The binder covers a patch of strands and loops on the translational regulator CsrA from Enterobacterales. An isoleucine and a tyrosine lie side by side in an otherwise acidic loop of the target, and a stretch rich in histidine runs nearby. The binder, an 81-residue helical miniprotein, meets this surface with its second and third helices and its C-terminal tail.

Target sequence: MLLTISTVKRNPVMRGVVVHHEHRIGLIVIRDPEERFIVAKLLDIYEVERGDTVTGDFHTVGNTTLSNETSNQDIQVEIQSTDMTEEAAIDMIVKHRN

Starting binder: SSEEELRQLKRNIDSFVALVQRYEREGSEDLKEEGKRVLRQLIRDVRAFKAAYGKKYPADVEEMIQILYDGAGVLRADEYQ

Predicted complex (target, then binder):
């Protein structure tokens, strides 16, 4: 049986930095190493703040677990939007705030 | 008991509110950093209480979460400006 990485779809584990946390609505913005921005909703109360390093699959919309390496804890999130510019991510936060 | 844990958590939340209010009045960096340490522990405590209680935890817990979110906003305001 031939098993190749190219035929088994796996989402890569990526490392990113939290750049914003809108606490009242539980949304965070993550910047990945390619300067793409991700908006995620925290599914529980967590201490997640600007500058925290997070790892996980944040390129696929949906529920997932990320690792916050700064606080050494797993966080349950819903990835809501991926591959955004900073401006688009901020716009999304502002619209949910209002 | 879970009732005793809830009462203790409420007392700890009240103390946190007092600490944040004192920080608002005084602007002390020591109070800000103490507030952050207390907030971190309370976030853990609330999560642990929710997990132990399951899906029917008291509505008081949601009020506590909102208080902690408000406190985080006050204590970290300069980090997001």
């Amino acid at each position: 049986m031939l098993l190749t990485i190219s035929t088994v779809k796996r989402n890569p584990v990526m490392r990113g930095v939290v750049v914003h946390h809108e606490h009242r609505i539980g949304l965070i913005v993550i910047r990945d190493p390619e300067e793409r921005f991700i908006v995620a909703k925290l599914l529980d109360i967590y201490e997640v703040e600007r500058g925290d390093t997070v790892t996980g699959d944040f390129h696929t919309v949906g529920n997932t677990t990320l690792s916050n390496e700064t606080s050494n804890q797993d966080i349950q999130v819903e990835i809501q939007s991926t591959d955004m510019t900073e401006e688009a991510a901020i716009d999304m936060i502002v619209k949910h705030r209002n | 008991s879970s009732e005793e844990e809830l009462r203790q958590l409420k007392r700890n939340i009240d103390s946190f509110v007092a600490l944040v209010q004192r920080y608002e009045r005084e602007g002390s960096e020591d109070l800000k950093e103490e507030g952050k340490r207390v907030l971190r522990q309370l976030i853990r405590d609330v999560r642990a209480f929710k997990a132990a209680y399951g899906k029917k935890y008291p509505a008081d817990v949601e009020e506590m979460i909102q208080i902690l979110y408000d406190g985080a906003g006050v204590l970290r305001a300069d980090e997001y400006q």

At the outset, binder residues Ile43, Ile65, Leu68 and Tyr69 gather around the target's Ile45, while the binder's Arg40, Lys50 and Arg76 form salt bridges with the acidic loop. Every structure and effect described here is computed rather than measured, with each effect resting on how a structure prediction rates the interface. Each step makes one or two swaps in the template, meaning the best design so far, and is judged against it.

## Step 1: Arg76→Tyr

Swapping Arg76→Tyr in the binder's third helix gives a predicted gain. The arginine forms salt bridges with target Glu47 and Glu49. The tyrosine gives these up, but it rests against Glu49, donates a hydrogen bond to it and also reaches target His23. A ring with a polar tip may suit the space between a histidine and a carboxylate better than a flexible cation does. Elsewhere, binder Arg40 loses its salt bridge to Glu47, and binder Arg47 gains one to target Asp44. This design becomes the template.

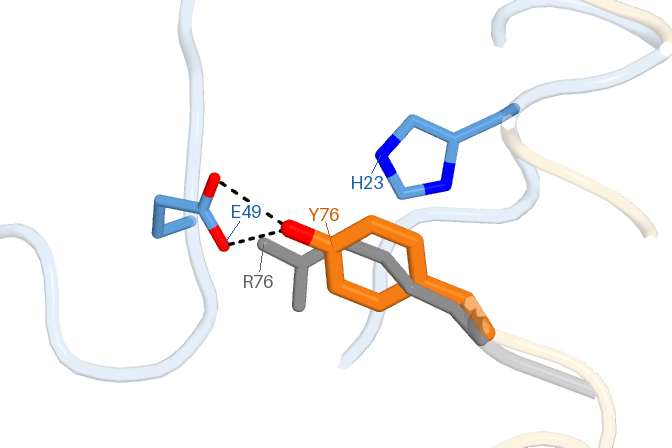
Arg76→Tyr beside target His23 and Glu49, with the old binder laid onto the new pose, the old side chain in gray, the new one in orange and target residues in blue. The close-ups each come from a single predicted structure, whose polar contacts are dashed; the text goes by what most predictions agree on, which may be fewer bonds.

## Step 2: Ile43→Phe and Tyr80→Phe

Made together, Ile43→Phe in the second helix and Tyr80→Phe in the tail come out far behind in the prediction. In the template, Ile43 lies across target Ile45, Tyr46 and Glu47, while Tyr80 touches target His20 and hydrogen-bonds to His23. The variant cannot be placed reliably on the target, so its contacts are unknown. A bulky ring at 43 might crowd the loop, or the missing hydroxyl at 80 might matter, but the two effects cannot be separated. Neither swap is kept.

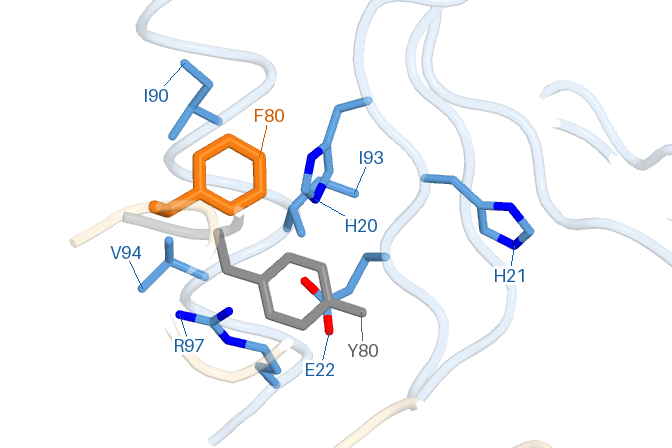
Tyr80→Phe with target residues including His20, His21, Glu22 and Arg97.

## Step 3: Tyr76→Asn

The calculation disfavors Tyr76→Asn in the third helix. Asparagine still touches target His23, but both the packing and the hydrogen bond with target Glu49 disappear. Its amide can donate hydrogen bonds, so the likely problem is that it is too short to span both partners. The template retains Tyr76.

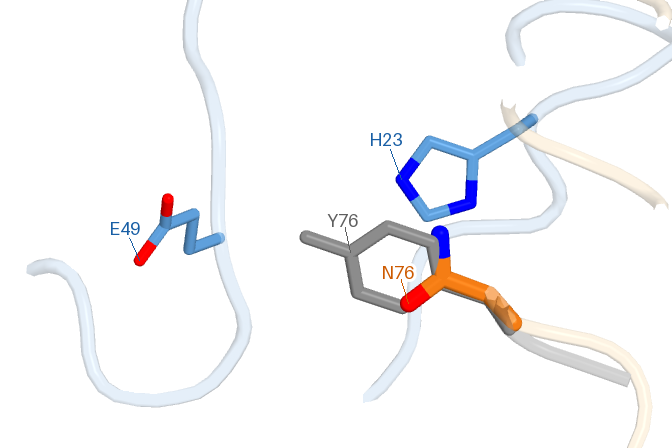
Tyr76→Asn next to target His23 and Glu49.

## Step 4: Val46→Tyr and Tyr69→Arg

Pairing Val46→Tyr in the second helix with Tyr69→Arg in the third produces a large predicted gain. Whereas Val46 only grazes target Ile45, the binder's new Tyr46 lies against both Ile45 and Asp44 and hydrogen-bonds to the latter. At position 69, the tyrosine's contact with Ile45 gives way to an arginine that runs along target His23, Arg24 and Gly26 and hydrogen-bonds to the backbone of Leu42.

The wider coverage and new hydrogen bonds plausibly outweigh two costs: Arg69 sits near the positive charge of target Lys41, and binder Arg47 and Ile65 lose touch with Ile45. Neither swap is tested alone, so the credit belongs to the pair, and both enter the template.

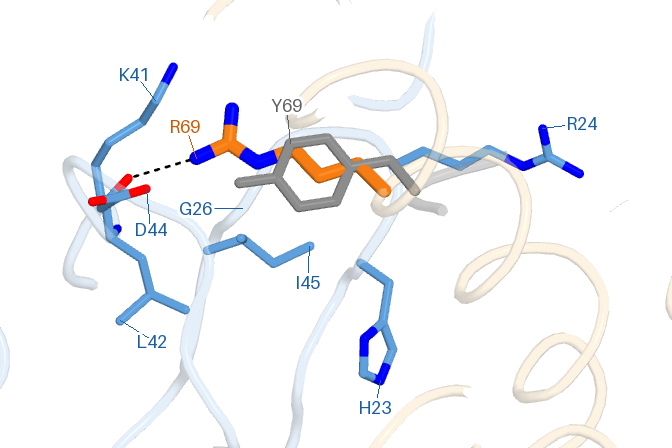
Tyr69→Arg among target His23, Arg24, Gly26, Lys41, Leu42, Asp44 and Ile45.

## Step 5: Tyr80→Asp

In the tail, Tyr80→Asp leaves the prediction about where it was. In this template the tyrosine leans on target His20. The aspartate instead hydrogen-bonds to the side chain and backbone of target His23 and, through its own backbone, to target Arg97. It also comes close to the negatively charged target Glu22, and binder Arg40 and Tyr76 lose their polar links to target Glu49. These changes may cancel out, and Tyr80 stays.

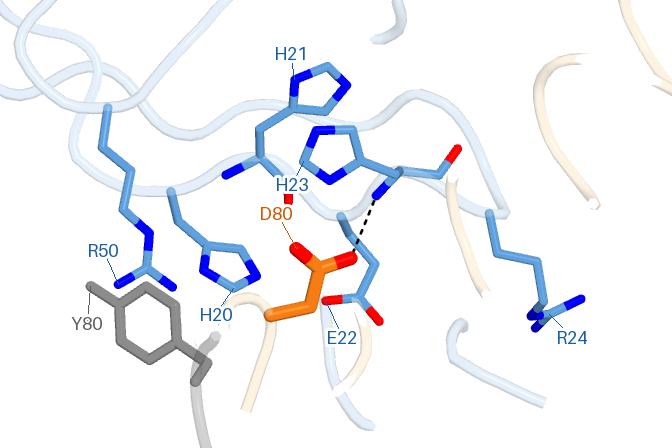
Tyr80→Asp near target His20, His21, Glu22, His23, Arg24 and Arg50, with the old binder laid onto the new pose.

## Step 6: Tyr80→Asn

Tyr80→Asn comes out level with the template in the prediction. The uncharged amide keeps the contact with target His20 and adds one with Glu22, while binder Tyr76 sits less snugly against target Glu49. Together with the aspartate result, this suggests that the tail position does not require an aromatic ring. The swap is not adopted.

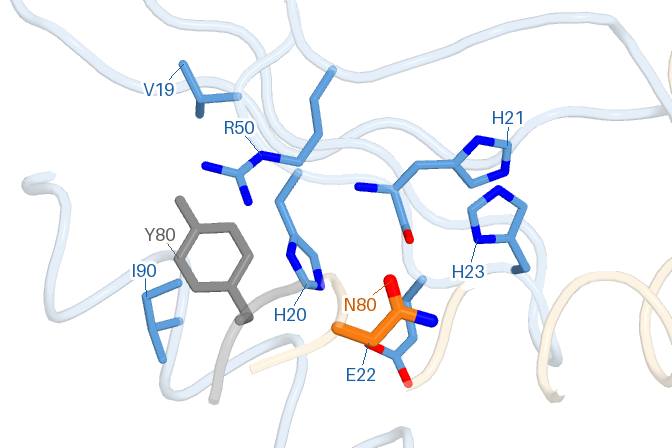
Tyr80→Asn with target residues including His20, His21, Glu22, His23 and Arg50.

## Step 7: Ala72→Ser

The calculation has no clear preference between the template and Ala72→Ser in the third helix. Both side chains sit against target His23, and the serine adds a hydrogen bond to it. Binder Arg69 meanwhile shifts from His23 to target Ile45, which also regains contact with binder Arg47 and Ile65. A hydroxyl must give up water to make such a bond, which may explain the lack of a net benefit. Ala72 is retained.

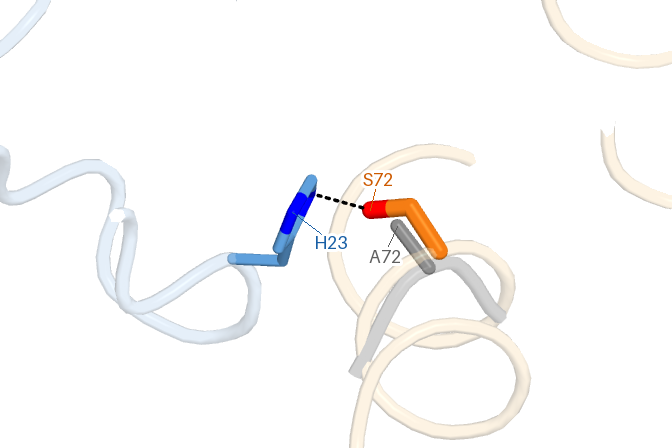
Ala72→Ser beside target His23.

## Step 8: Val74→Glu

Val74→Glu, also in the third helix, is predicted to leave binding essentially unchanged. The valine hardly reaches target Arg24, whereas the glutamate lies against it and forms a salt bridge. Binder Ile65 and Glu79 pick up contacts too, although Tyr76 loses its packing with target Glu49. Ion pairs at the edge of an interface often add little because water already stabilizes both charges, and that may apply here. The template stays as it is.

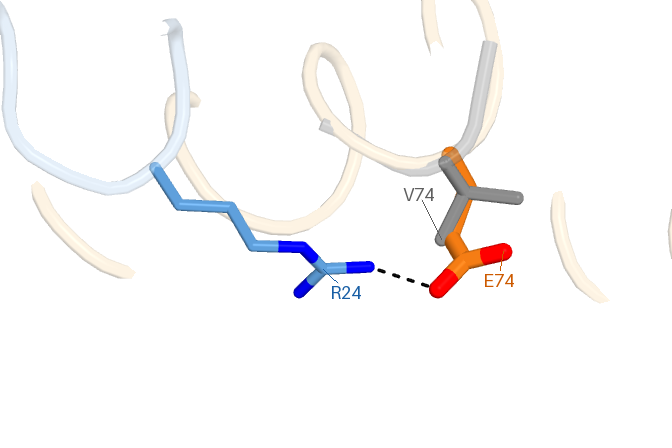
Val74→Glu beside target Arg24.

## Step 9: Arg47→Val

A large predicted loss follows from Arg47→Val in the second helix. The arginine pairs with target Asp44 and lies against the target's Tyr46. Valine does neither and merely brushes target Ile45, and binder Tyr76 also loses its hold on target Glu49. The position appears to reward a long, positive side chain that can serve an acid and an aromatic ring at once, although this swap cannot distinguish length from charge. Arg47 remains.

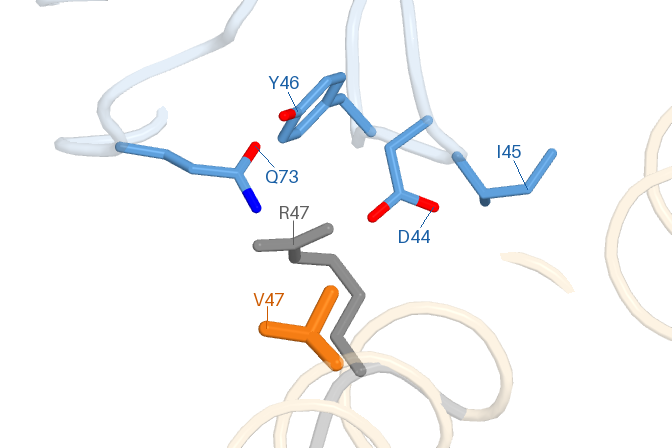
Arg47→Val with target Asp44, Ile45, Tyr46 and Gln73.

## Step 10: Asp70→Asn

Asp70→Asn in the third helix brings neither a predicted gain nor a loss. In this template either residue makes only glancing contact with target Arg24, and the one addition is between binder Tyr80 and target Arg97. The negative charge at 70 therefore seems to contribute little here. The aspartate is carried forward.

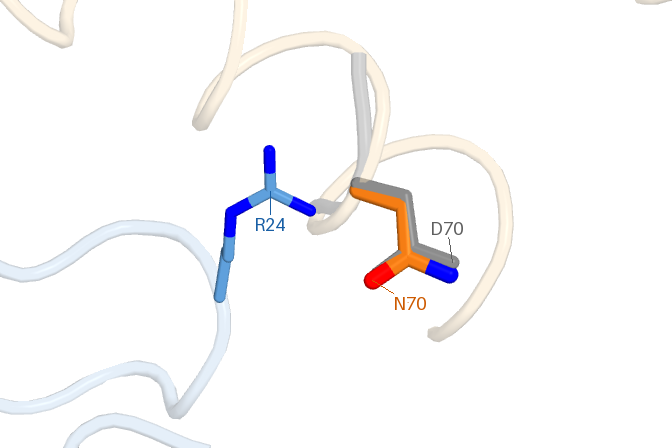
Asp70→Asn near target Arg24.

## Step 11: Tyr76→Gly

Tyr76→Gly is predicted to impair binding severely. Without a side chain, the position loses its contacts with target His23 and Glu49. The second helix is affected as well: the salt bridges from binder Arg44 to target Glu47 and from binder Arg47 to target Asp44 both break, and binder Ile43 leaves the target's Tyr46. Glycine also tends to destabilize helices, which may be a further reason why it fares worse than asparagine. The template keeps its tyrosine.

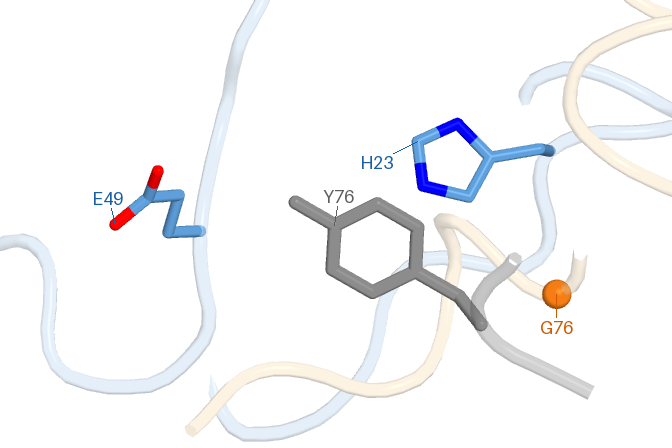
Tyr76→Gly with target His23 and Glu49.

## Step 12: Gly73→Asn

With Gly73→Asn in the third helix, the prediction hardly moves. Glycine lies at the limit of contact with target His23 and Arg24, and asparagine extends far enough to rest on Arg24. There seems to be room for a side chain here, but little reward for this one. The swap is left out.

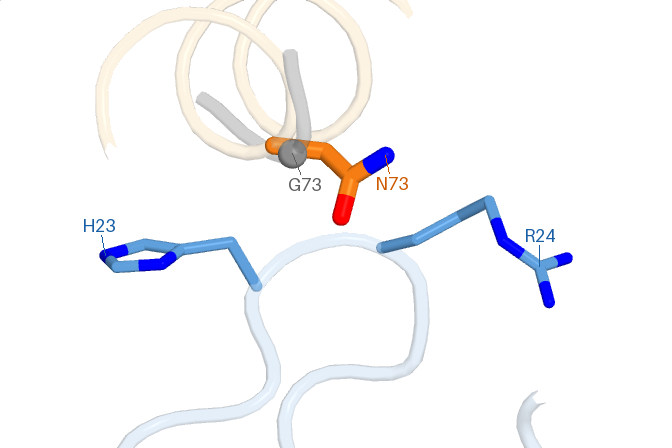
Gly73→Asn next to target His23 and Arg24.

## Step 13: Ser15→Asp

Ser15→Asp in the binder's first helix is neutral in the calculation. Neither residue makes a lasting contact with the target, so the added charge is presumably too remote to matter. Ser15 stays in the template.

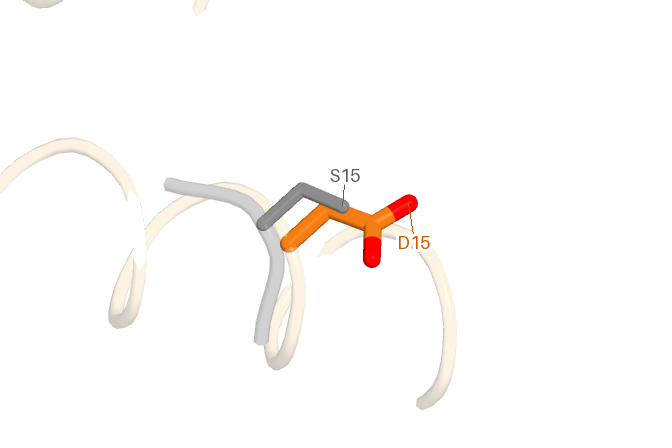
Ser15→Asp, with no target residue close enough to be drawn.

## Step 14: Ala72→Val

Ala72→Val is strongly disfavored by the calculation. Valine touches target His23 just as alanine does, but contacts shift elsewhere. Binder Ile43 comes away from target Tyr46 and Glu47, and binder Arg40 loses a salt bridge to target Glu49, although Arg47, Ile65 and Tyr80 of the binder each gain a contact. Since serine is tolerated, a reasonable inference is that the branched valine is too bulky for this close approach and alters how the helices sit. Alanine is kept.

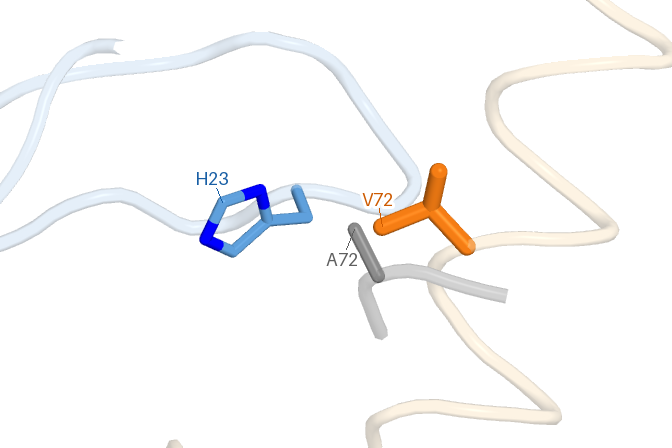
Ala72→Val beside target His23.

## Step 15: Val74→Arg

Val74→Arg comes out ahead in the prediction. The local contacts do not explain this: the valine's faint contact with target Arg24 is replaced by two positive charges close together, whereas the complementary glutamate made no difference. The benefit may be indirect, because binder Ile65 and Arg69 now settle against target Ile45 and binder Arg47 hydrogen-bonds to its backbone. However, those same contacts appear with Ala72→Ser without a gain, so the cause remains uncertain. Arg74 joins the template.

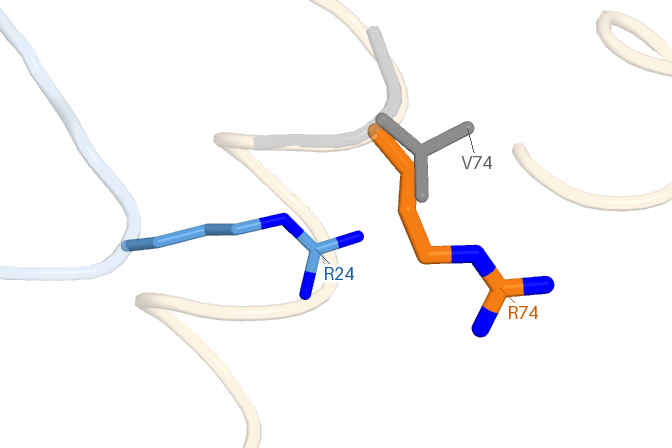
Val74→Arg beside target Arg24.

## Step 16: Glu79→Asp

At the end of the third helix, Glu79→Asp makes no appreciable predicted difference. Both residues hydrogen-bond to target Arg50 through their own backbone, an interaction that should depend little on side-chain length. Binder Arg74 is no longer close to target Arg24, with no evident benefit. The template retains Glu79.

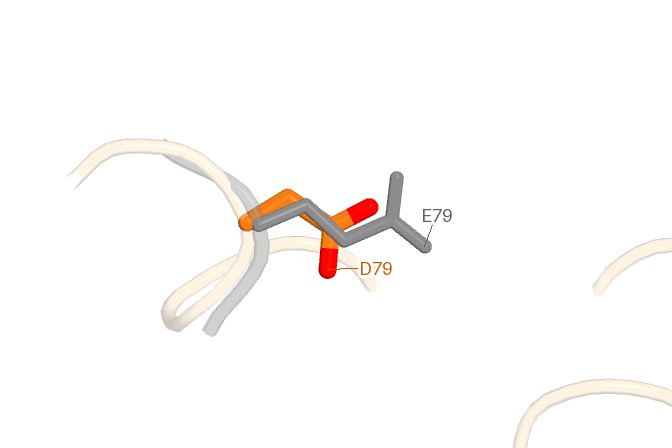
Glu79→Asp, with no target residue near enough to be drawn.

## The resulting design

The best design overall is the one from step 15, which carries Val46→Tyr, Tyr69→Arg, Val74→Arg and Arg76→Tyr. It comes out far ahead of the starting binder in the prediction, and its interface is modelled with confidence.

Final binder: SSEEELRQLKRNIDSFVALVQRYEREGSEDLKEEGKRVLRQLIRDYRAFKAAYGKKYPADVEEMIQILRDGAGRLYADEYQ

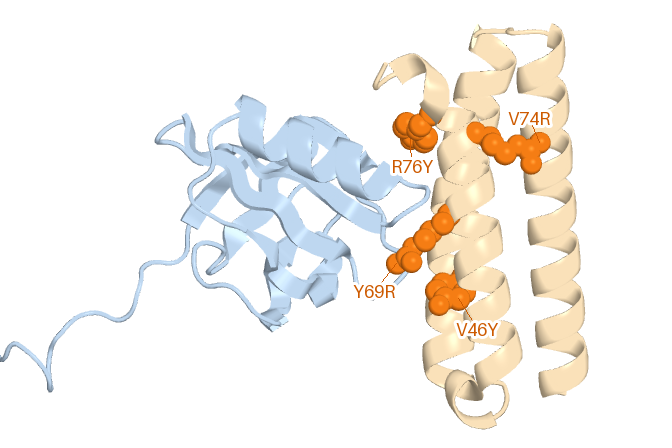
The whole final complex, with the target in pale blue, the binder in pale orange and the side chains that differ from the start as orange spheres.

## What the predictions favor on this target

The predictions favor a binder that surrounds target Ile45 with nonpolar surface and meets the neighboring acids with long cations and hydrogen-bond donors. In the final model, binder Ile43, Tyr46, Ile65, Leu68 and Arg69 enclose Ile45. Binder Arg47 and Lys50 pair with target Asp44, and binder Arg44 pairs with target Glu47. Tyrosine at 46 and arginine at 69 are favored as a pair, each combining packing with a hydrogen bond.

Single swaps point to a long, positive side chain at binder position 47, a tyrosine at 76 that spans target His23 and Glu49, and a small residue, alanine or serine, at 72. Arginine is also favored at 74, for reasons that are unclear. Positions 15, 70, 73, 79 and 80 accept the polar single swaps tried, and an extra hydrogen bond or salt bridge does not by itself ensure a predicted gain. The calculations argue against shortening the side chain at 47 or 76, placing a branched residue such as valine at 72, or introducing phenylalanine at 43 and 80 together.